The target was a transposase IS701-like DDE domain-containing protein from Nostocales, possibly one domain of it. Its binding site set a mixed chemical problem. One helix offered broad greasy surface (W91, W97, L98, W101, L102) broken up by the positive charges of K94 and R95, while neighboring strands added Y64, F66, K67, R68 and R76. A binder had to cover the aromatics without leaving the charges unanswered. The starting binder was an 82-residue helical minibinder. Every structure and every binding outcome below was computed; none was measured at the bench.

Target sequence: MVLVDTGFGSIQFIHGVREKKFHIIAGIACTRKLLDGRSVAQLHKRGQQLYLQGLKFPVYISWYYFKRHDGKYEKRFVISTKALKASTISWWGKRRWLSSWLV
Starting binder: SSRRAVAAAMAEAIEVLLDEGPDPGNRERILRELEEIARRHGVSFEFLMLALRVFAEILPEDPDEIPEGIERAYDIVRRRLS

A model of the two together, with the target as the first chain:
Amino acid sequence: MVLVDTGFGSIQFIHGVREKKFHIIAGIACTRKLLDGRSVAQLHKRGQQLYLQGLKFPVYISWYYFKRHDGKYEKRFVISTKALKASTISWWGKRRWLSSWLV
Amino acid sequence: SSRRAVAAAMAEAIEVLLDEGPDPGNRERILRELEEIARRHGVSFEFLMLALRVFAEILPEDPDEIPEGIERAYDIVRRRLS
């Protein structure tokens, strides 16, 4: 399982990981679009298997919230190529930040 | 520090860390909050931080495995310090 943040979740990188027969969990921008034209930010149900524009295969899409310095919550989107529960996908997205706090 | 006290402090700390995200502006406030958690549970802040670091390296695959990950992190830290 490869885990990357939003800056590394490019279409090309995701395809490369799957070509090597590995699965990936990646952060994606809220502006990322589905094949039907909606952005991921318009989704209301976590864990749906959907096609993102530019991917040759579907992914499971989830999100989590984190608290900004100013006290407001920011929604962050995460995808998985592996079939996982939405809560597990969200957990994988959140857990990469644990190391950054503990350096 | 007792296993039970450390496990409780870690569980609370993990929830704080997962809620706050990677905003650098939060770092000092979060570290003070973790220090307070350690104090309230009667555990060494240094031990708590090491145990949390090990927990993050373990990276439980499922949130349901967090309690087991906490126990494993505690055991690893005890071995390192013994």

The first variant carried E20->T. Binder E20, in helix 1, packed on target K67 and W101. The mutation was predicted to spare affinity for the target, so the starting design stayed the running best. T20 kept W101 but lost K67, plausibly because threonine is shorter and uncharged. Elsewhere, D23 gained a hydrogen bond to H69 while G25 lost its backbone one.

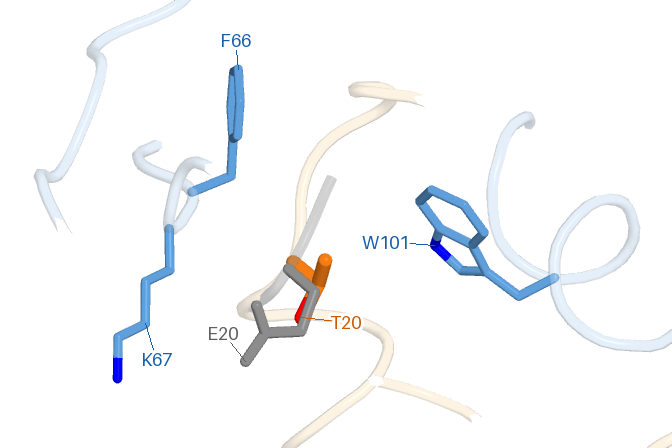
Close-up of E20->T, with the old side chain in gray, the new one in orange and target residues F66, K67 and W101 in blue. In every panel, a dashed line is a polar contact in that particular model; the text follows the consensus of the predictions, so the two can differ.

Next came L17->I, also in helix 1, where L17 packed on target L98, W101 and L102. The edit was predicted to help binding to the target, and by a large margin; I17 was carried forward. It touched the same three residues, while binder L31 and L34 newly reached W101. Isoleucine is as greasy as leucine but branches closer to the backbone, a shape that may have suited this spot. The contacts alone don't account for the size of the gain.

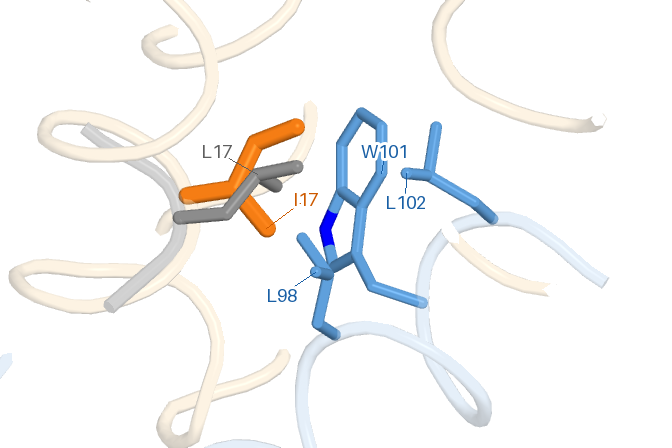
Close-up of L17->I, with target residues L98, W101 and L102.

The third variant paired I30->V/F55->Y. I30, in helix 2, packed on W101; F55, in helix 3, packed on L98. The pair was predicted to make binding weaker, and the running best was kept. V30 and Y55 held those same contacts, but P60 in the binder's loop came off W91. Valine's smaller greasy surface may have cost something at W101, though the two edits were not separated.

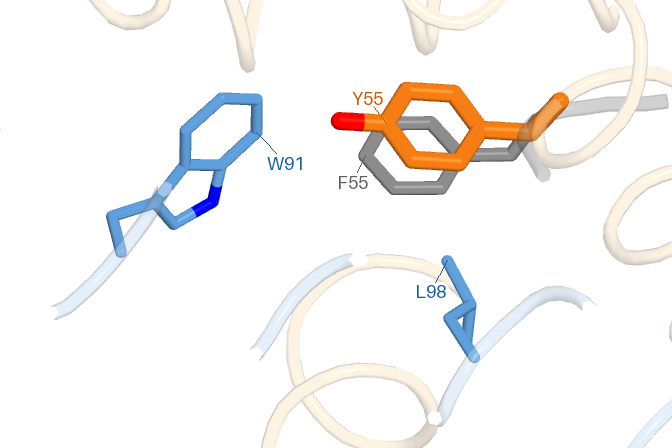
Close-up of F55->Y, with target residues W91 and L98.

I17->L/P22->R followed. I17 covered L98, W101 and L102, and P22, in the loop after helix 1, packed on F66 and W97. With both edits, the binder was predicted to bind the target far less avidly, so neither was kept. The model settled on no reliable pose, leaving no new contacts to read. Residue 17 had simply gone back to the leucine already predicted to be much the poorer choice, while R22 may have added repulsion near the target's K67, R68 and R76.

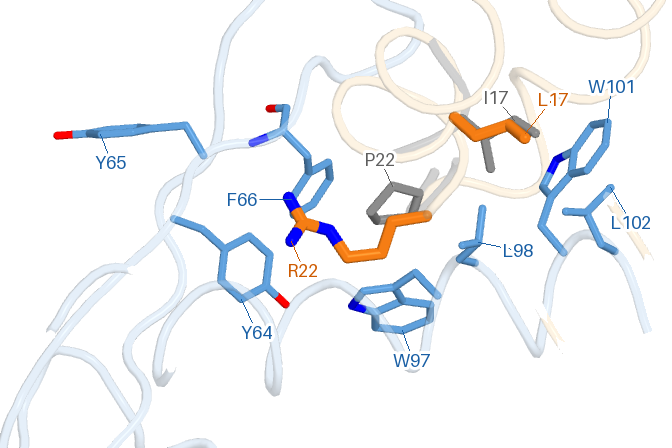
Close-up of I17->L/P22->R, the variant laid onto the earlier design's pose, with target residues Y64, Y65, F66, W97, L98, W101 and L102.

M49->I/I66->L touched two greasy positions. M49, in helix 3, only grazed W101 and L102; I66, in helix 4, packed on W91.
QC pass | mut M49->I/I66->L | predicted affinity flag: DOWN, by a wide margin.
The running best stood. L66 still met W91, but I49 had no lasting target contact and P60 lost W91. Isoleucine is shorter than methionine, which may explain the lost reach at 49; the pair leaves the blame undivided.

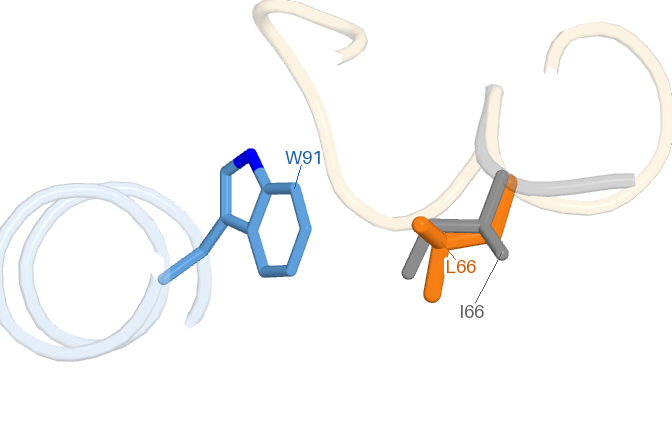
Close-up of I66->L, with target residue W91.

G21->V/P63->A came next. G21, in the loop after helix 1, grazed W101, and P63, at the start of helix 4, packed on S87, T88 and W91. Together the mutations were predicted to compromise affinity severely, and the running best was unchanged. No trustworthy pose emerged. Alanine offers less surface than proline for W91, a possible part of the loss, but the effect of V21 can't be separated from it.

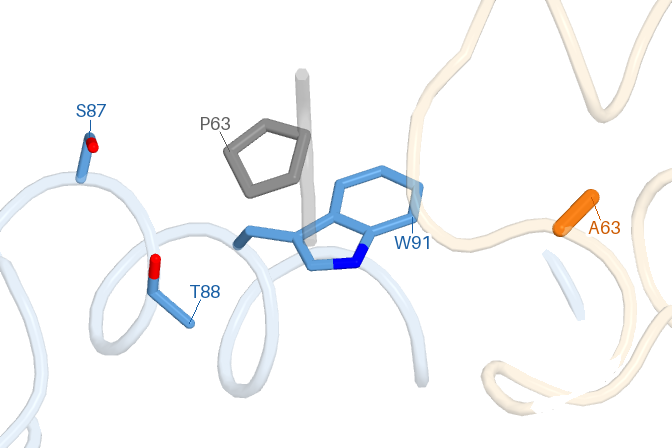
Close-up of P63->A, the variant laid onto the earlier design's pose, with target residues S87, T88 and W91.

Then M49->L/L59->P. M49 again grazed W101 and L102, and L59, in the loop before helix 4, packed on W91 and R95. The pair was predicted to hurt binding to the target badly, and it was dropped. The binder could not be placed with confidence. Proline is rigid and may have disturbed the loop, though M49 had changed too.

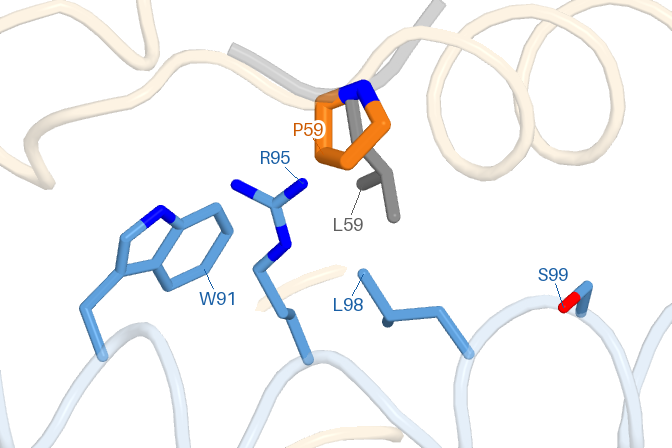
Close-up of L59->P, with target residues W91, R95, L98 and S99.

D62->Y was a single edit in that same loop, where D62 hydrogen-bonded to T88. It was predicted to make binding much weaker, so D62 stayed. Y62 found no lasting contact, and the damage spread: P60 lost its packing and backbone hydrogen bond to W91, and E61 lost its backbone hydrogen bond to W92. A bulky ring in place of a small acid probably displaced the loop.

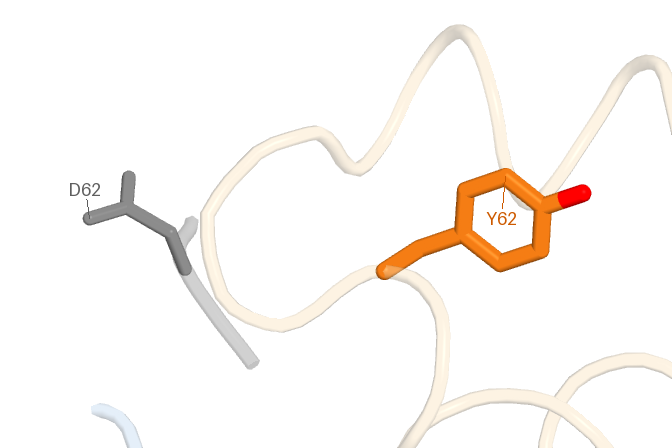
Close-up of D62->Y, the old binder laid onto the new pose, with no target residue close enough to be drawn.

E20->Y/P22->E changed the end of helix 1 and the loop after it. E20 now merely brushed K67, while P22 packed on F66 and W97. With both edits, the binder was predicted to bind the target more avidly, and both were carried forward. Y20 packed firmly on K67. E22 formed a salt bridge with R76, hydrogen-bonded to Y64 and W97, and still packed on F66 and W97. A negative charge facing R76 is a likely contributor, but neither edit was tested alone.

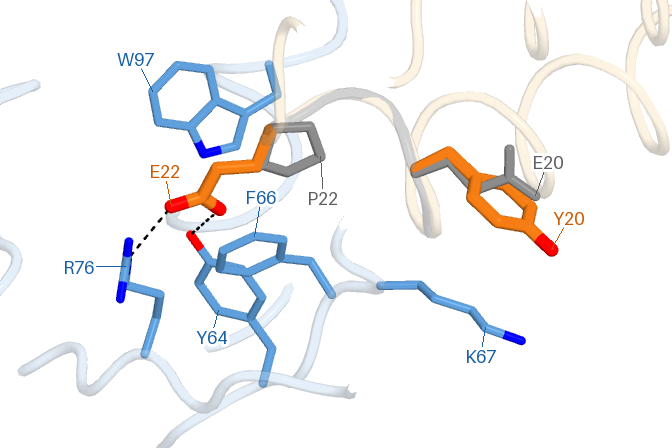
Close-up of E20->Y/P22->E, with target residues Y64, F66, K67, R76 and W97.

L18->I/E61->Q came next. L18, in helix 1, packed on W91, K94 and L98; E61, in the loop before helix 4, packed on W92 and made a backbone hydrogen bond to it.
QC pass | mut L18->I/E61->Q | predicted affinity flag: DOWN.
The running best held. Q61 kept both contacts, but I18 lost L98, and P60 lost its packing on W91 and its backbone hydrogen bond to R95. Isoleucine's different shape may have reached L98 less well.

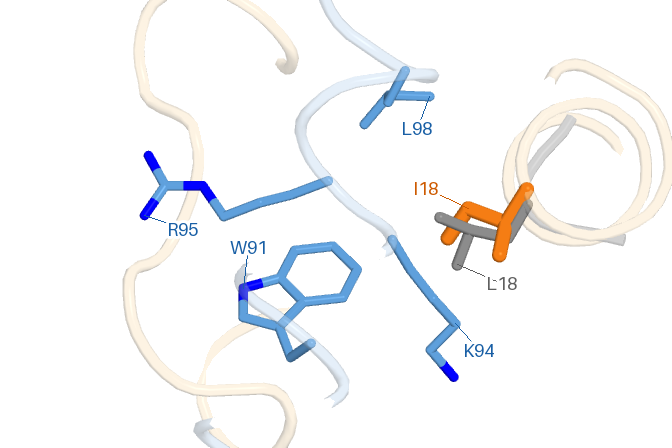
Close-up of L18->I, with target residues W91, K94, R95 and L98.

G21->Q tested the loop glycine alone; G21 grazed W97 and W101. The mutation was predicted to compromise affinity for the target, so glycine stayed. Q21 actually packed on both tryptophans, yet I17 lost L102. The added polar bulk may have cost more than its contacts returned.

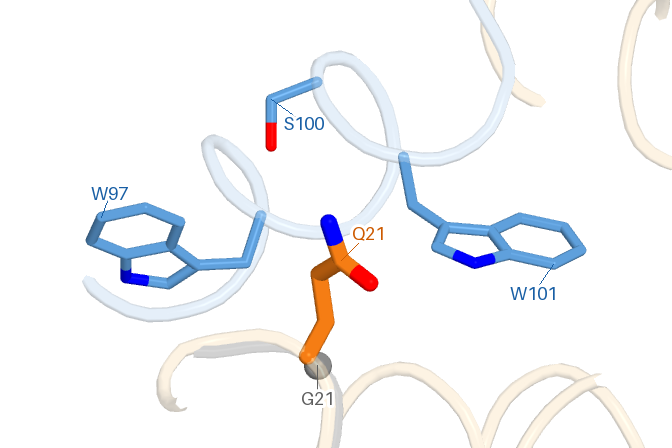
Close-up of G21->Q, with target residues W97, S100 and W101.

I30->V/E61->Q revisited two positions: I30 on W101, and E61 on W92. The combination was predicted to hurt binding to the target and was set aside. Both new residues kept their predecessors' contacts, while L18 lost L98 and P60 lost W91. Glutamine gives up a negative charge near a basic surface, one possible cost, but the contacts don't settle which edit mattered.

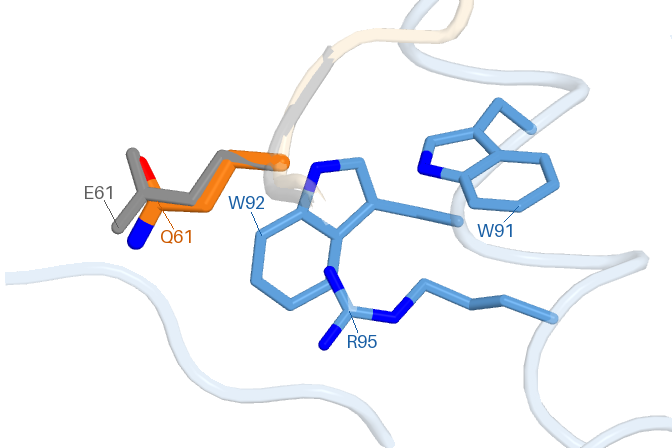
Close-up of E61->Q, with target residues W91, W92 and R95.

I30->L/L59->Y followed, with I30 on W101 and L59 on W91 and R95. Binding was predicted to get weaker, and the running best remained. L30 still met W101. Y59 spread over W91, W92, R95 and L98 and hydrogen-bonded to the backbone of W91 and R95, but I17 lost W101 and L102. The larger ring may have shifted the binder at helix 1's expense.

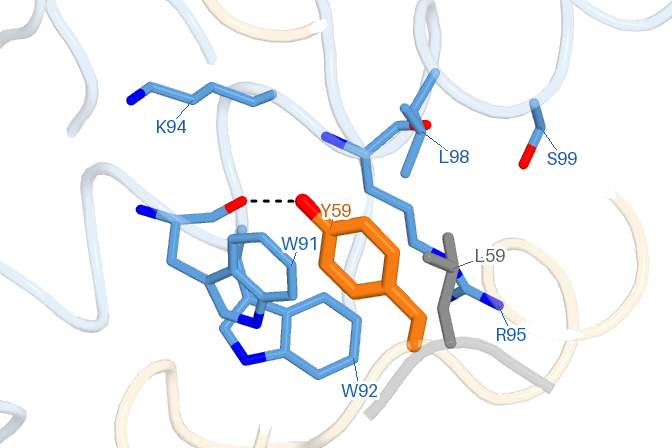
Close-up of L59->Y, with target residues W91, W92, K94, R95, L98 and S99.

D19->I/L59->W put another large ring at 59. D19, in helix 1, shared a backbone-to-backbone hydrogen bond with K67, and L59 again covered W91 and R95. With these edits, the binder was predicted to bind the target less avidly; neither was kept. I19 preserved the backbone bond, and W59 touched five target residues, but I17 lost L102 and L18 lost L98. Crowding by tryptophan is again plausible, though the loss of D19's negative charge near K67 can't be ruled out.

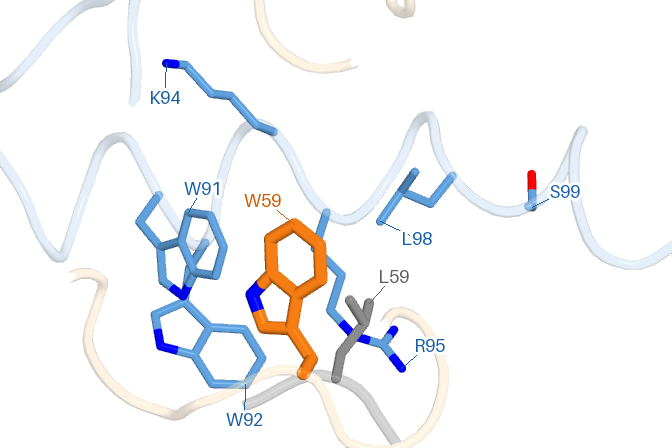
Close-up of L59->W, with target residues W91, W92, K94, R95, L98 and S99.

E57->R/I58->N lay at the interface's edge. E57, in helix 3, just grazed V103; I58, in the following loop, had no lasting target contact.
QC pass | mut E57->R/I58->N | predicted affinity flag: UP.
Both edits were carried forward. R57 still only grazed V103 and N58 touched nothing, while L59 gained L98 and P63 gained S87. Those modest shifts don't clearly explain the result.

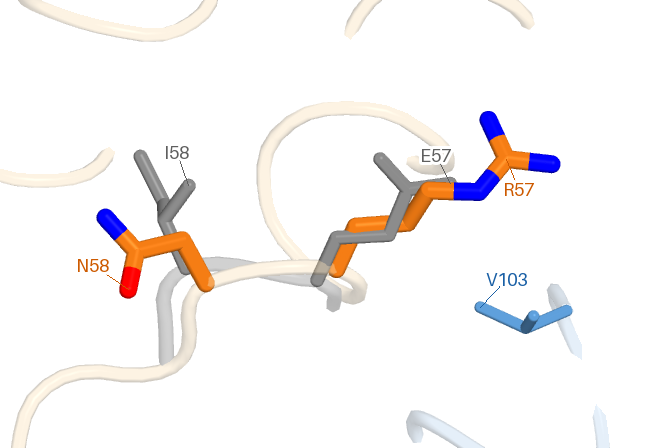
Close-up of E57->R/I58->N, with target residue V103.

L18->H/E22->N altered two established contacts: L18 on W91, K94 and L98, and E22 with its salt bridge to R76. The pair was predicted to compromise affinity severely, and the running best was retained. No dependable pose appeared. Asparagine can't supply the negative charge that had paired with R76, and histidine is less greasy than leucine; either could have contributed.

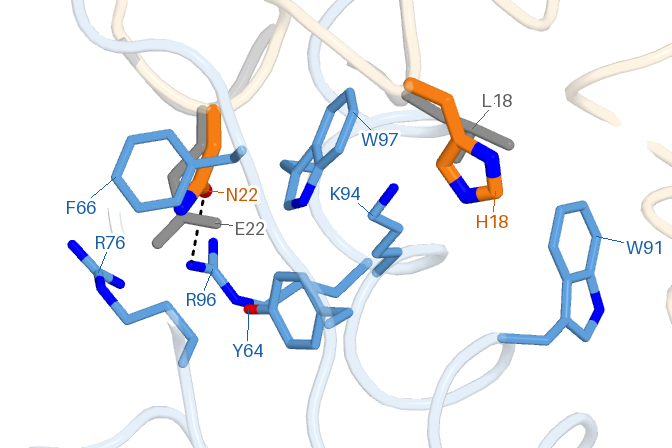
Close-up of L18->H/E22->N, with target residues Y64, F66, R76, W91, K94, R96 and W97.

The overall best was therefore the design carrying L17->I, E20->Y, P22->E, E57->R and I58->N, predicted to bind far better than the start.

Final binder: SSRRAVAAAMAEAIEVILDYGEDPGNRERILRELEEIARRHGVSFEFLMLALRVFARNLPEDPDEIPEGIERAYDIVRRRLS

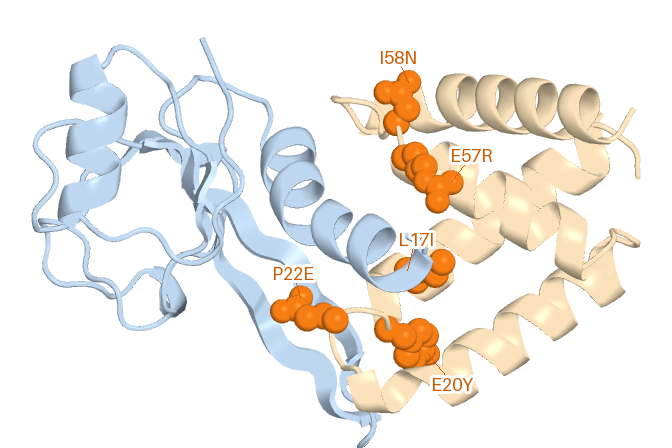
The whole final complex, target in pale blue and binder in pale orange, with side chains that differ from the start shown as orange spheres.

Taken together, the predictions favor a greasy helix 1 against this target's tryptophan-rich helix: isoleucine at 17 over L98, W101 and L102, and leucine at 18 over W91, K94 and L98. Isoleucine at 30 was the best choice seen for W101, though its replacements always came with other edits. At the basic strands, they favor glutamate at 22 facing R76 and, less certainly, tyrosine at 20 on K67, though the two arrived together. The loop before helix 4 wants a modest greasy residue at 59, with P60 and E61 holding W91 and W92, and a small acid at 62. P63 adds cover over W91. Glycine at 21 looks worth keeping, as does methionine at 49, more tentatively. What to avoid is bulk that gains contacts locally while loosening helix 1, probably positive charge near the basic strands, and the loss of acids that answer the target's charges.